# Nanobody design review: YbjN domain-containing protein

The target is a YbjN domain-containing protein from Actinomycetota.

Target sequence: MGDKRDRTVDPALDDAFRASRHALIAAHLEGPVAAEPWVQTVEYDATIPRWYVRFGCEGRDAATIYFDLHQRTLRHELYFMPDPPGHHDELYAFLLRCNHSLYGTRFSIGPDGDIYLVGRRLLTHLDVAELDRIIGVLYQAVERWFQPAVRIGFRRS

Starting nanobody, numbered sequentially along its chain: QVQLVESGGGLVQAGGSLRLSCAVSGRTSSVYAMGWFRQAPGKEREFVAGITWRDGRTYVADSAKGRFTISRDNAKNSVYLQMDSLKPEDTALYYCAASRSPDAVFISEEMFAAYWGQGTQVTVSS

This is the structural model for those sequences.
């Protein structure tokens, strides 16, 4: 049945908990994270709802993390690279090896064929330290693996 | 699902000006960045200028800096390239392009372009 709080928990309390998590995420992303010198912008779209955390990268002008708040999870997504013209077997093997060492995120082929870093956290397991850990892993994955992945997929032979 | 239509090309004398337009239609919510590329006969396609859709940041190639300005009109789903002080070497087929990446910078990286227009010819006579 899941965790100790089963699925019959009062929806008003579930909504209140989600609202407390919304406030925690907003305060941290829009305050301390936005103040970091390597972070270019933090923006929020209430209609989704979604935060955009854009940071500077070596080898590309920027990368942006989407943080989507759902009822019980925070989902993150980062657009990593487009579907390249070839070398998919070598590229996918490389990305799978990278996944072996990743914390809390993974390379994925999206529905468009493009490559994303994606993951989810239960709101009950989410705090500011976990937000920082997710951001740090995504930053390092882009810095370390974007250029190698592009060199594989866009190689002209 | 996304269609790009360029207009505004033509013949112009050196030192003159042209304004290119690119109208975006279809599923425009999947477009995060737009730009202009150009291809002269016998040359590879090259980046000219780009703009991010959300925050309007612009990037202009060195060959066009100070002469070309990119702008957007989100209400009309359109992107514009104002080309001033045109030179014969600006003669090319100009393509509008759009990207699904929120971080697309078209400087040297056309690989982020997911959608392309058919192009509009610009000819600069001396």
């Amino acid at each position: 049945m899941g965790d100790k709080r089963d699925r019959t928990v009062d929806p008003a309390l579930d909504d209140a908990f989600r609202a407390s998590r919304h406030a925690l995420i907003a305060a941290h992303l829009e305050g301390p994270v936005a103040a970091e010198p390597w972070v270019q912008t933090v923006e929020y779209d209430a209609t989704i709802p979604r935060w955009y955390v854009r940071f500077g990268c070596e080898g590309r002008d920027a990368a942006t993390i989407y943080f989507d708040l759902h009822q019980r999870t925070l989902r993150h997504e980062l657009y990593f690279m487009p579907d390249p013209p070839g070398h998919h077997d070598e590229l996918y093997a490389f990305l799978l090896r990278c996944n072996h060492s990743l914390y809390g995120t993974r390379f994925s082929i999206g529905p468009d064929g493009d490559i994303y870093l994606v993951g989810r956290r239960l709101l009950t397991h989410l705090d500011v330290a976990e937000l920082d850990r997710i951001i740090g892993v995504l930053y390092q994955a882009v810095e370390r693996w974007f250029q190698p992945a592009v060199r594989i997929g866009f190689r002209r032979s | 699902q996304v269609q790009l239509v360029e207009s505004g090309g033509g013949l112009v004398q050196a030192g003159g000006s042209l304004r290119l337009s690119c109208a975006v239609s279809g599923r425009t919510s999947s477009v995060y960045a737009m730009g202009w590329f150009r291809q002269a006969p016998g040359k590879e396609r090259e980046f000219v200028a780009g703009i991010t859709w959300r925050d309007g940041r612009t990037y202009v190639a060195d060959s066009a800096k100070g002469r070309f300005t990119i702008s957007r009109d989100n209400a009309k789903n359109s992107v514009y390239l104002q080309m001033d002080s045109l030179k014969p070497e600006d003669t090319a087929l100009y393509y509008c392009a759009a990207s699904r990446s929120p971080d697309a910078v078209f400087i040297s990286e056309e690989m982020f372009a997911a959608y392309w227009g058919q192009g509009t010819q610009v000819t600069v006579s001396s």

Every structure and every effect on binding described here is computed, not measured.

## Round 1: aspartate 103 to proline, phenylalanine 112 to tyrosine

The starting nanobody is the first template, and both mutations fall in its CDR3. Asp103 forms a salt bridge with target Arg60, rests against Ala62 and Ala63, and hydrogen-bonds to Thr64, including its backbone. Binder Phe112 lies against target Pro82 and Phe146.

Predicted affinity is far lower, and the variant cannot be placed reliably. Proline offers neither the charge nor the hydrogen bonding of aspartate, though tyrosine's hydroxyl in a nonpolar patch may also contribute.

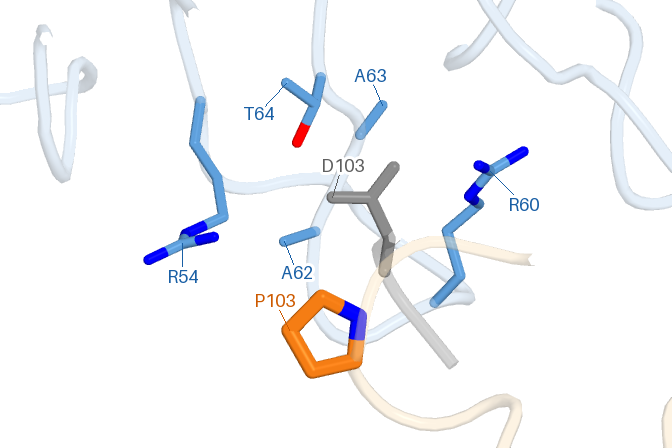
Aspartate 103 (gray) to proline (orange), overlaid on the template's pose, with target Arg60, Ala62, Ala63 and Thr64 in blue. These views use one predicted model apiece and draw its polar contacts as dashes; some don't hold up in repeat predictions, and the text doesn't count them.

## Round 2: serine 101 to arginine

Ser101, in CDR3, sits against target Tyr79. With arginine there, predicted affinity falls sharply and no dependable binding mode emerges. The long side chain probably lacks room, despite the acidic target residues nearby.

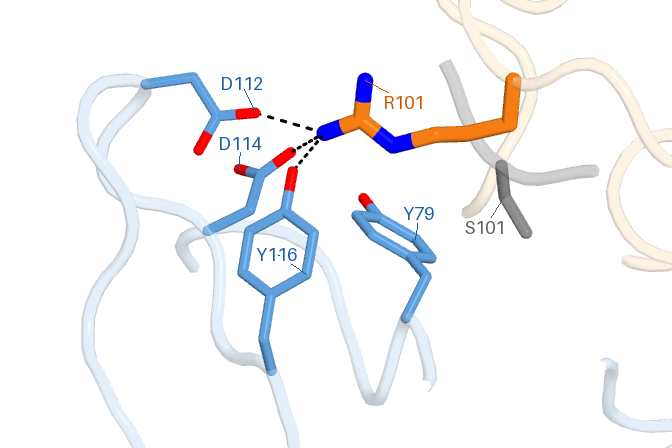
Serine 101 to arginine, with target Tyr79, Asp112, Asp114 and Tyr116.

## Round 3: arginine 57 to lysine, proline 102 to threonine

Arg57, in CDR2, lies close to another positive charge, target Arg54. Pro102, in CDR3, contacts target Tyr66 and Tyr79.

The pair gives much lower predicted affinity and an uncertain pose. Lysine keeps the like charge, while threonine may loosen a loop that proline holds in shape, but their effects cannot be separated.

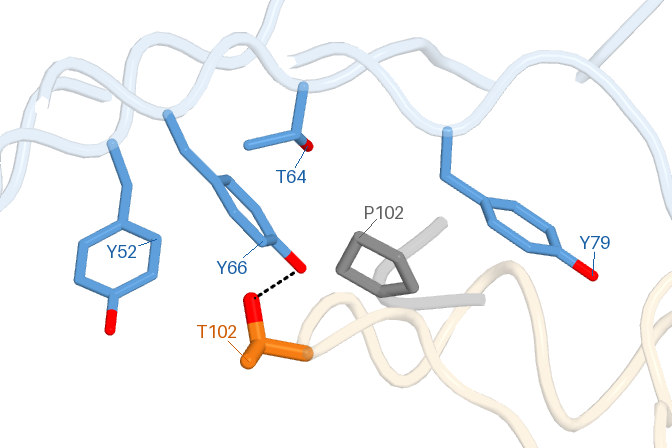
Proline 102 to threonine, with target Tyr52, Thr64, Tyr66 and Tyr79.

## Round 4: arginine 54 to phenylalanine, aspartate 103 to leucine

The binder's own Arg54, in CDR2, makes a salt bridge with target Glu43 and leans on Tyr52. Binder Asp103 engages target Arg60 and Ala62 through Thr64.

Predicted affinity drops steeply, leaving no trustworthy model of the complex. Neither hydrophobic replacement can form a salt bridge, and either loss could matter.

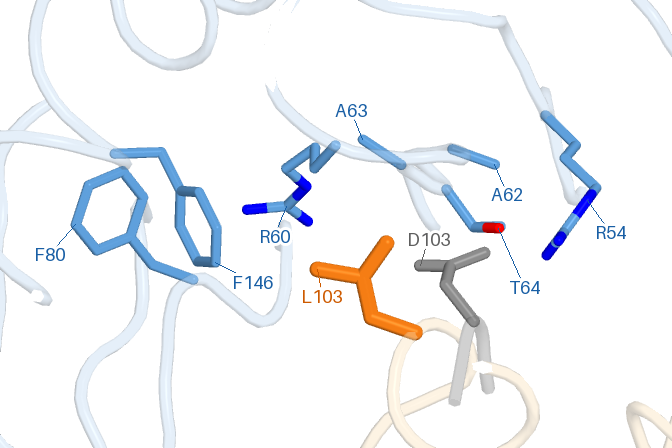
Aspartate 103 to leucine, with target Arg60, Ala62, Ala63 and Thr64.

## Round 5: serine 101 to phenylalanine

An aromatic ring replaces the serine beside target Tyr79. The result is far lower predicted affinity, with no settled pose. Ring stacking is chemically plausible, but the position seems too tight for it.

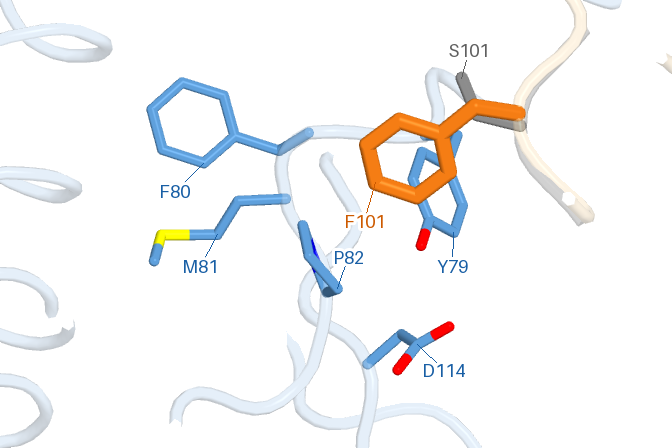
Serine 101 to phenylalanine, overlaid on the template's pose, with target Tyr79 through Pro82.

## Round 6: tyrosine 32 to phenylalanine, serine 101 to leucine

Tyr32, in CDR1, only grazes target Tyr66, while binder Ser101 contacts target Tyr79.

Predicted affinity is much lower, and the binder's placement is unclear. Crowding by leucine would fit the earlier results at position 101, although losing the Tyr32 hydroxyl could add to the cost.

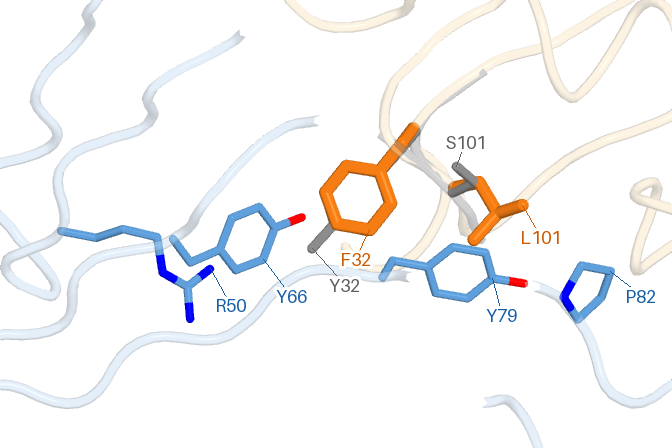
Serine 101 to leucine and tyrosine 32 to phenylalanine, overlaid on the template's pose, with target Arg50, Tyr66, Tyr79 and Pro82.

## Round 7: arginine 100 to tyrosine

Arg100, in CDR3, forms salt bridges with target Asp112 and Asp114. Tyrosine lowers predicted affinity greatly and yields no reliable complex. This acidic patch probably needs a positive partner, which a neutral ring cannot supply.

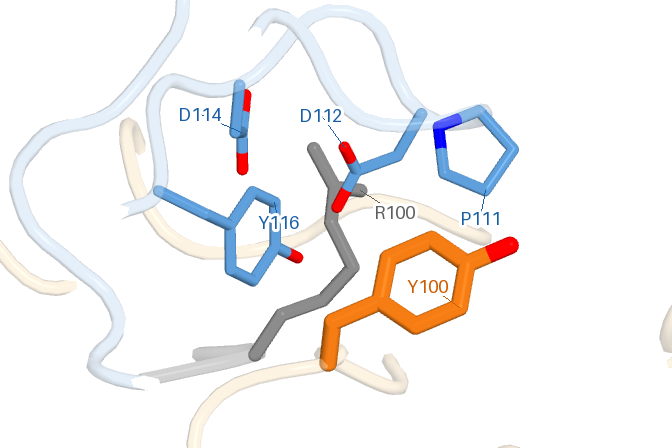
Arginine 100 to tyrosine, with target Pro111, Asp112, Asp114 and Tyr116.

## Round 8: phenylalanine 112 to methionine

This mutation replaces the binder ring that rests on target Pro82 and Phe146. Predicted affinity is lower, and the new contacts are uncertain. Methionine remains hydrophobic, so the patch may prefer a flat, rigid ring to a flexible chain.

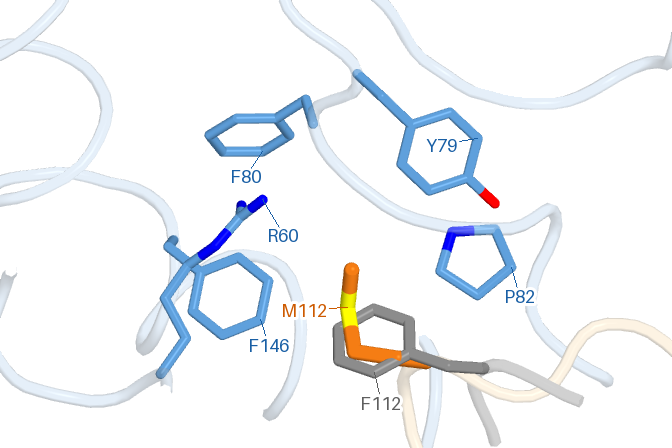
Phenylalanine 112 to methionine, with target Tyr79, Pro82 and Phe146.

## Round 9: arginine 57 to histidine

The binder arginine near target Arg54 now changes alone. Predicted affinity is far higher, and this variant becomes the template.

His57 just brushes target Arg54. Histidine is mostly uncharged at neutral pH, so relief of repulsion is the likely reason. In CDR3, Val105 gains contact with target Arg60 and Phe106 with target Met81 and Pro82, while Pro102 leaves target Tyr66 and Tyr79.

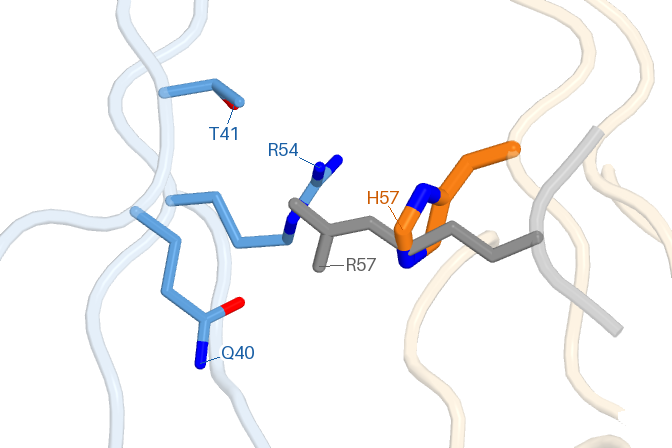
Arginine 57 to histidine, with target Gln40, Thr41 and Arg54.

## Round 10: threonine 52 to serine, histidine 57 to tyrosine, alanine 113 to tyrosine

Thr52 in CDR2 and Ala113 in CDR3 make no consistent contact with the target, and binder His57 only skims target Arg54.

Together the mutations raise predicted affinity, and all three enter the template.

None of the new side chains touches the target steadily, but the pose shifts. Binder Pro102 regains target Tyr66 and Tyr79, and Asp103 settles against target Thr64. Binder Val105 and Phe106 lose target Arg60, and Phe106 also loses target Tyr79. The benefit may be indirect; the contacts do not show which mutation causes it.

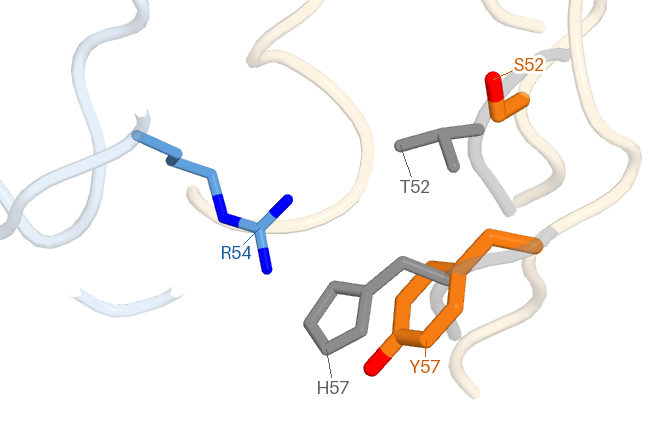
Histidine 57 to tyrosine and threonine 52 to serine, with target Arg54.

## Round 11: arginine 54 to lysine, aspartate 55 to glycine, aspartate 103 to alanine

Binder Arg54 pairs with target Glu43 and touches Tyr52, while its CDR2 neighbor Asp55 puts a like charge near that glutamate. Binder Asp103 holds target Arg60 and Ala62 through Thr64.

Predicted affinity ends up far below the template's, without a credible pose. Lysine preserves the positive charge, so suspicion falls on the lost polar bonds of Asp103, though the CDR2 mutations cannot be cleared.

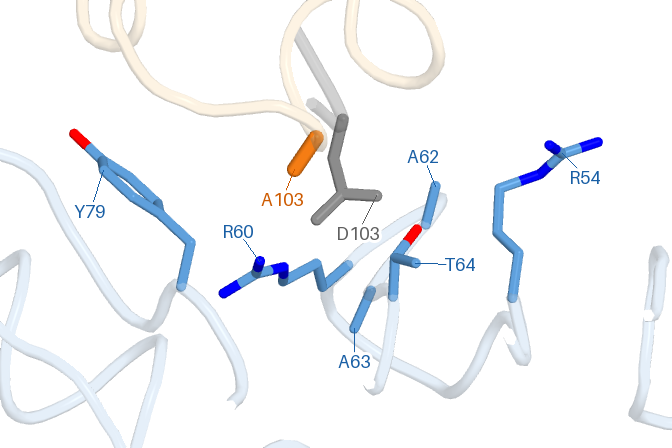
Aspartate 103 to alanine, overlaid on the template's pose, with target Arg60, Ala62, Ala63 and Thr64.

## Round 12: arginine 54 to isoleucine, glutamate 110 to tyrosine

Binder Arg54 bridges to target Glu43 and lies on Tyr52. Glu110, in CDR3, has no stable target partner.

Predicted affinity is higher, and the template takes both mutations.

Ile54 keeps the contact with target Tyr52 without the salt bridge, and Tyr110 finds no steady partner. Binder Tyr32 now hydrogen-bonds to target Arg50 and meets target Tyr52, and binder Asp55 touches target Glu43. Binder Pro102 loses target Tyr79, and Met111 loses target Phe146 and Val150. The salt bridge thus appears dispensable. Better packing around target Tyr52 may explain the gain, but neither mutation is tested alone.

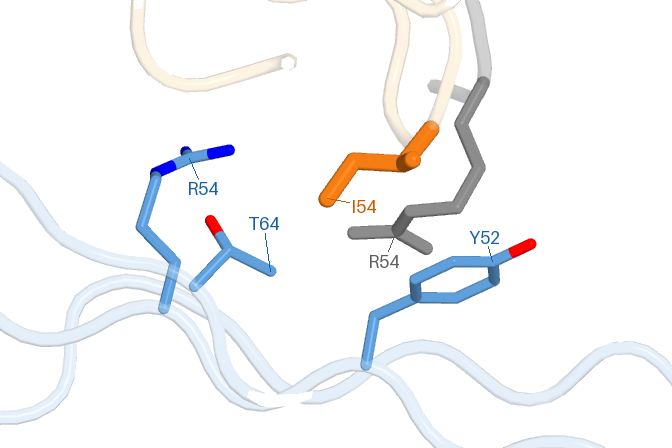
Arginine 54 to isoleucine, with the old binder overlaid on the new pose, and target Tyr52, Arg54 and Thr64.

## Round 13: serine 101 to aspartate, aspartate 103 to tyrosine

In the template, Ser101 adjoins target Tyr79, and Asp103 bonds to target Arg60 and Thr64.

A large fall in predicted affinity follows, and the interface is unresolved. An acid at position 101 apparently cannot stand in for the one at 103, and either larger side chain may also crowd the site.

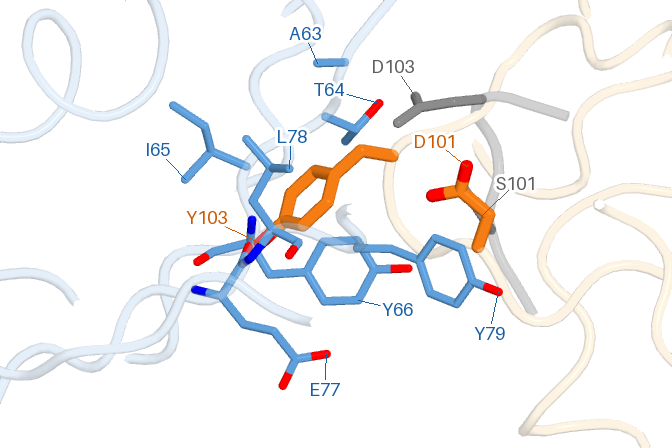
Aspartate 103 to tyrosine and serine 101 to aspartate, overlaid on the template's pose, with target Ala63, Thr64, Tyr66 and Tyr79.

## Round 14: phenylalanine 106 to tryptophan, phenylalanine 112 to glycine

In CDR3, Phe106 lies against target Arg54 and Ala62, and Phe112 against target Tyr79, Pro82 and Phe146.

This variant has much lower predicted affinity.

Trp106 keeps the old partners and adds target Asp61, whereas Gly112 scarcely reaches target Pro82. Packing is also lost between binder Asp103 and target Thr64, binder Ile107 and target Arg60, and binder Met111 and target Pro82. Removing the ring at 112 is the likelier cause, consistent with round 8, though tryptophan may share the blame.

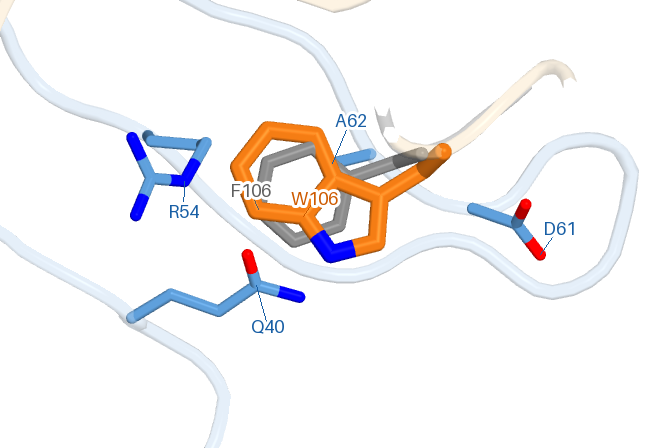
Phenylalanine 106 to tryptophan, with target Gln40, Arg54, Asp61 and Ala62.

## Round 15: proline 102 to lysine

The template's Pro102 nestles against target Thr64 and Tyr66. Lysine makes predicted affinity far lower and leaves the pose in doubt. Proline's compact ring probably both fits this surface and stiffens CDR3, which would also suit the result in round 3.

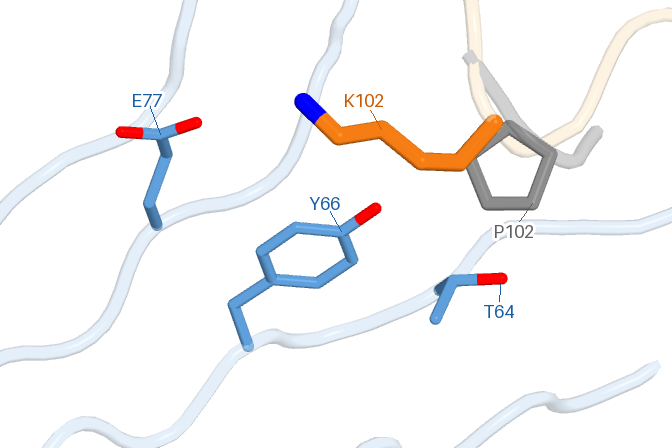
Proline 102 to lysine, with target Thr64, Tyr66 and Glu77.

## Round 16: serine 101 to proline

The serine against target Tyr79 gives way to a cyclic residue. Predicted affinity declines heavily, and no convincing complex is found. Proline removes the hydroxyl and backbone NH and restricts the chain, so loop geometry may matter here alongside size.

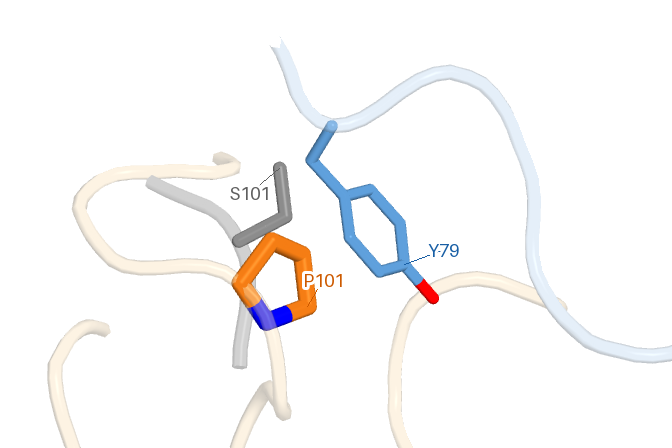
Serine 101 to proline, with target Tyr79.

## The final design

The best design is the template from round 12, with far higher predicted affinity than the start and a confidently modelled interface. It carries threonine 52 to serine, arginine 54 to isoleucine, arginine 57 to tyrosine, glutamate 110 to tyrosine and alanine 113 to tyrosine.

Final sequence: QVQLVESGGGLVQAGGSLRLSCAVSGRTSSVYAMGWFRQAPGKEREFVAGISWIDGYTYVADSAKGRFTISRDNAKNSVYLQMDSLKPEDTALYYCAASRSPDAVFISEYMFYAYWGQGTQVTVSS

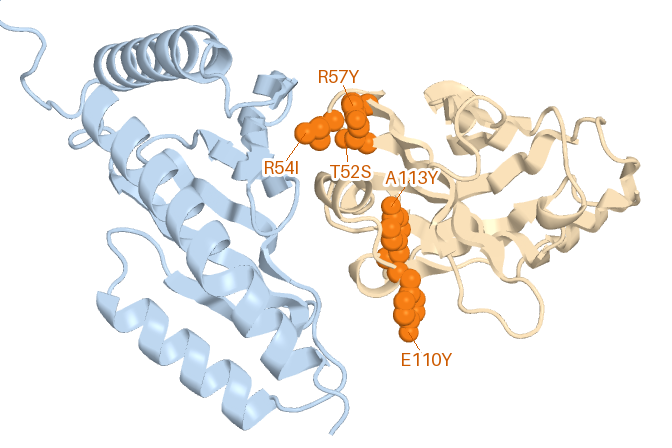
The final complex, with the target pale blue, the binder pale orange and side chains that differ from the start as orange spheres.

## What this target wants

The predictions favor an interface carried by CDR3, with positive Arg100 facing target Asp112 and Asp114, and negative Asp103 bonding to target Arg60 and Thr64. Every variant lacking Asp103 fares far worse, although each carries other mutations too. Between these charges, they favor small Ser101 against target Tyr79 and rigid Pro102 against target Thr64 and Tyr66.

Further along, aromatic Phe112 is preferred over target Tyr79, Pro82 and Phe146. Binder Phe106, Ile107 and Met111 add modelled packing, as does Tyr32 along with its hydrogen bond to target Arg50, but none is tested alone.

CDR2 offers more freedom. The clearest predicted gain comes from replacing the arginine at binder position 57, near target Arg54, and hydrophobic Ile54 is accommodated against target Tyr52. The predictions argue against a positive charge at 57, bulk or proline at 101, replacing Pro102, neutralizing 100 or 103, and removing the ring at 112.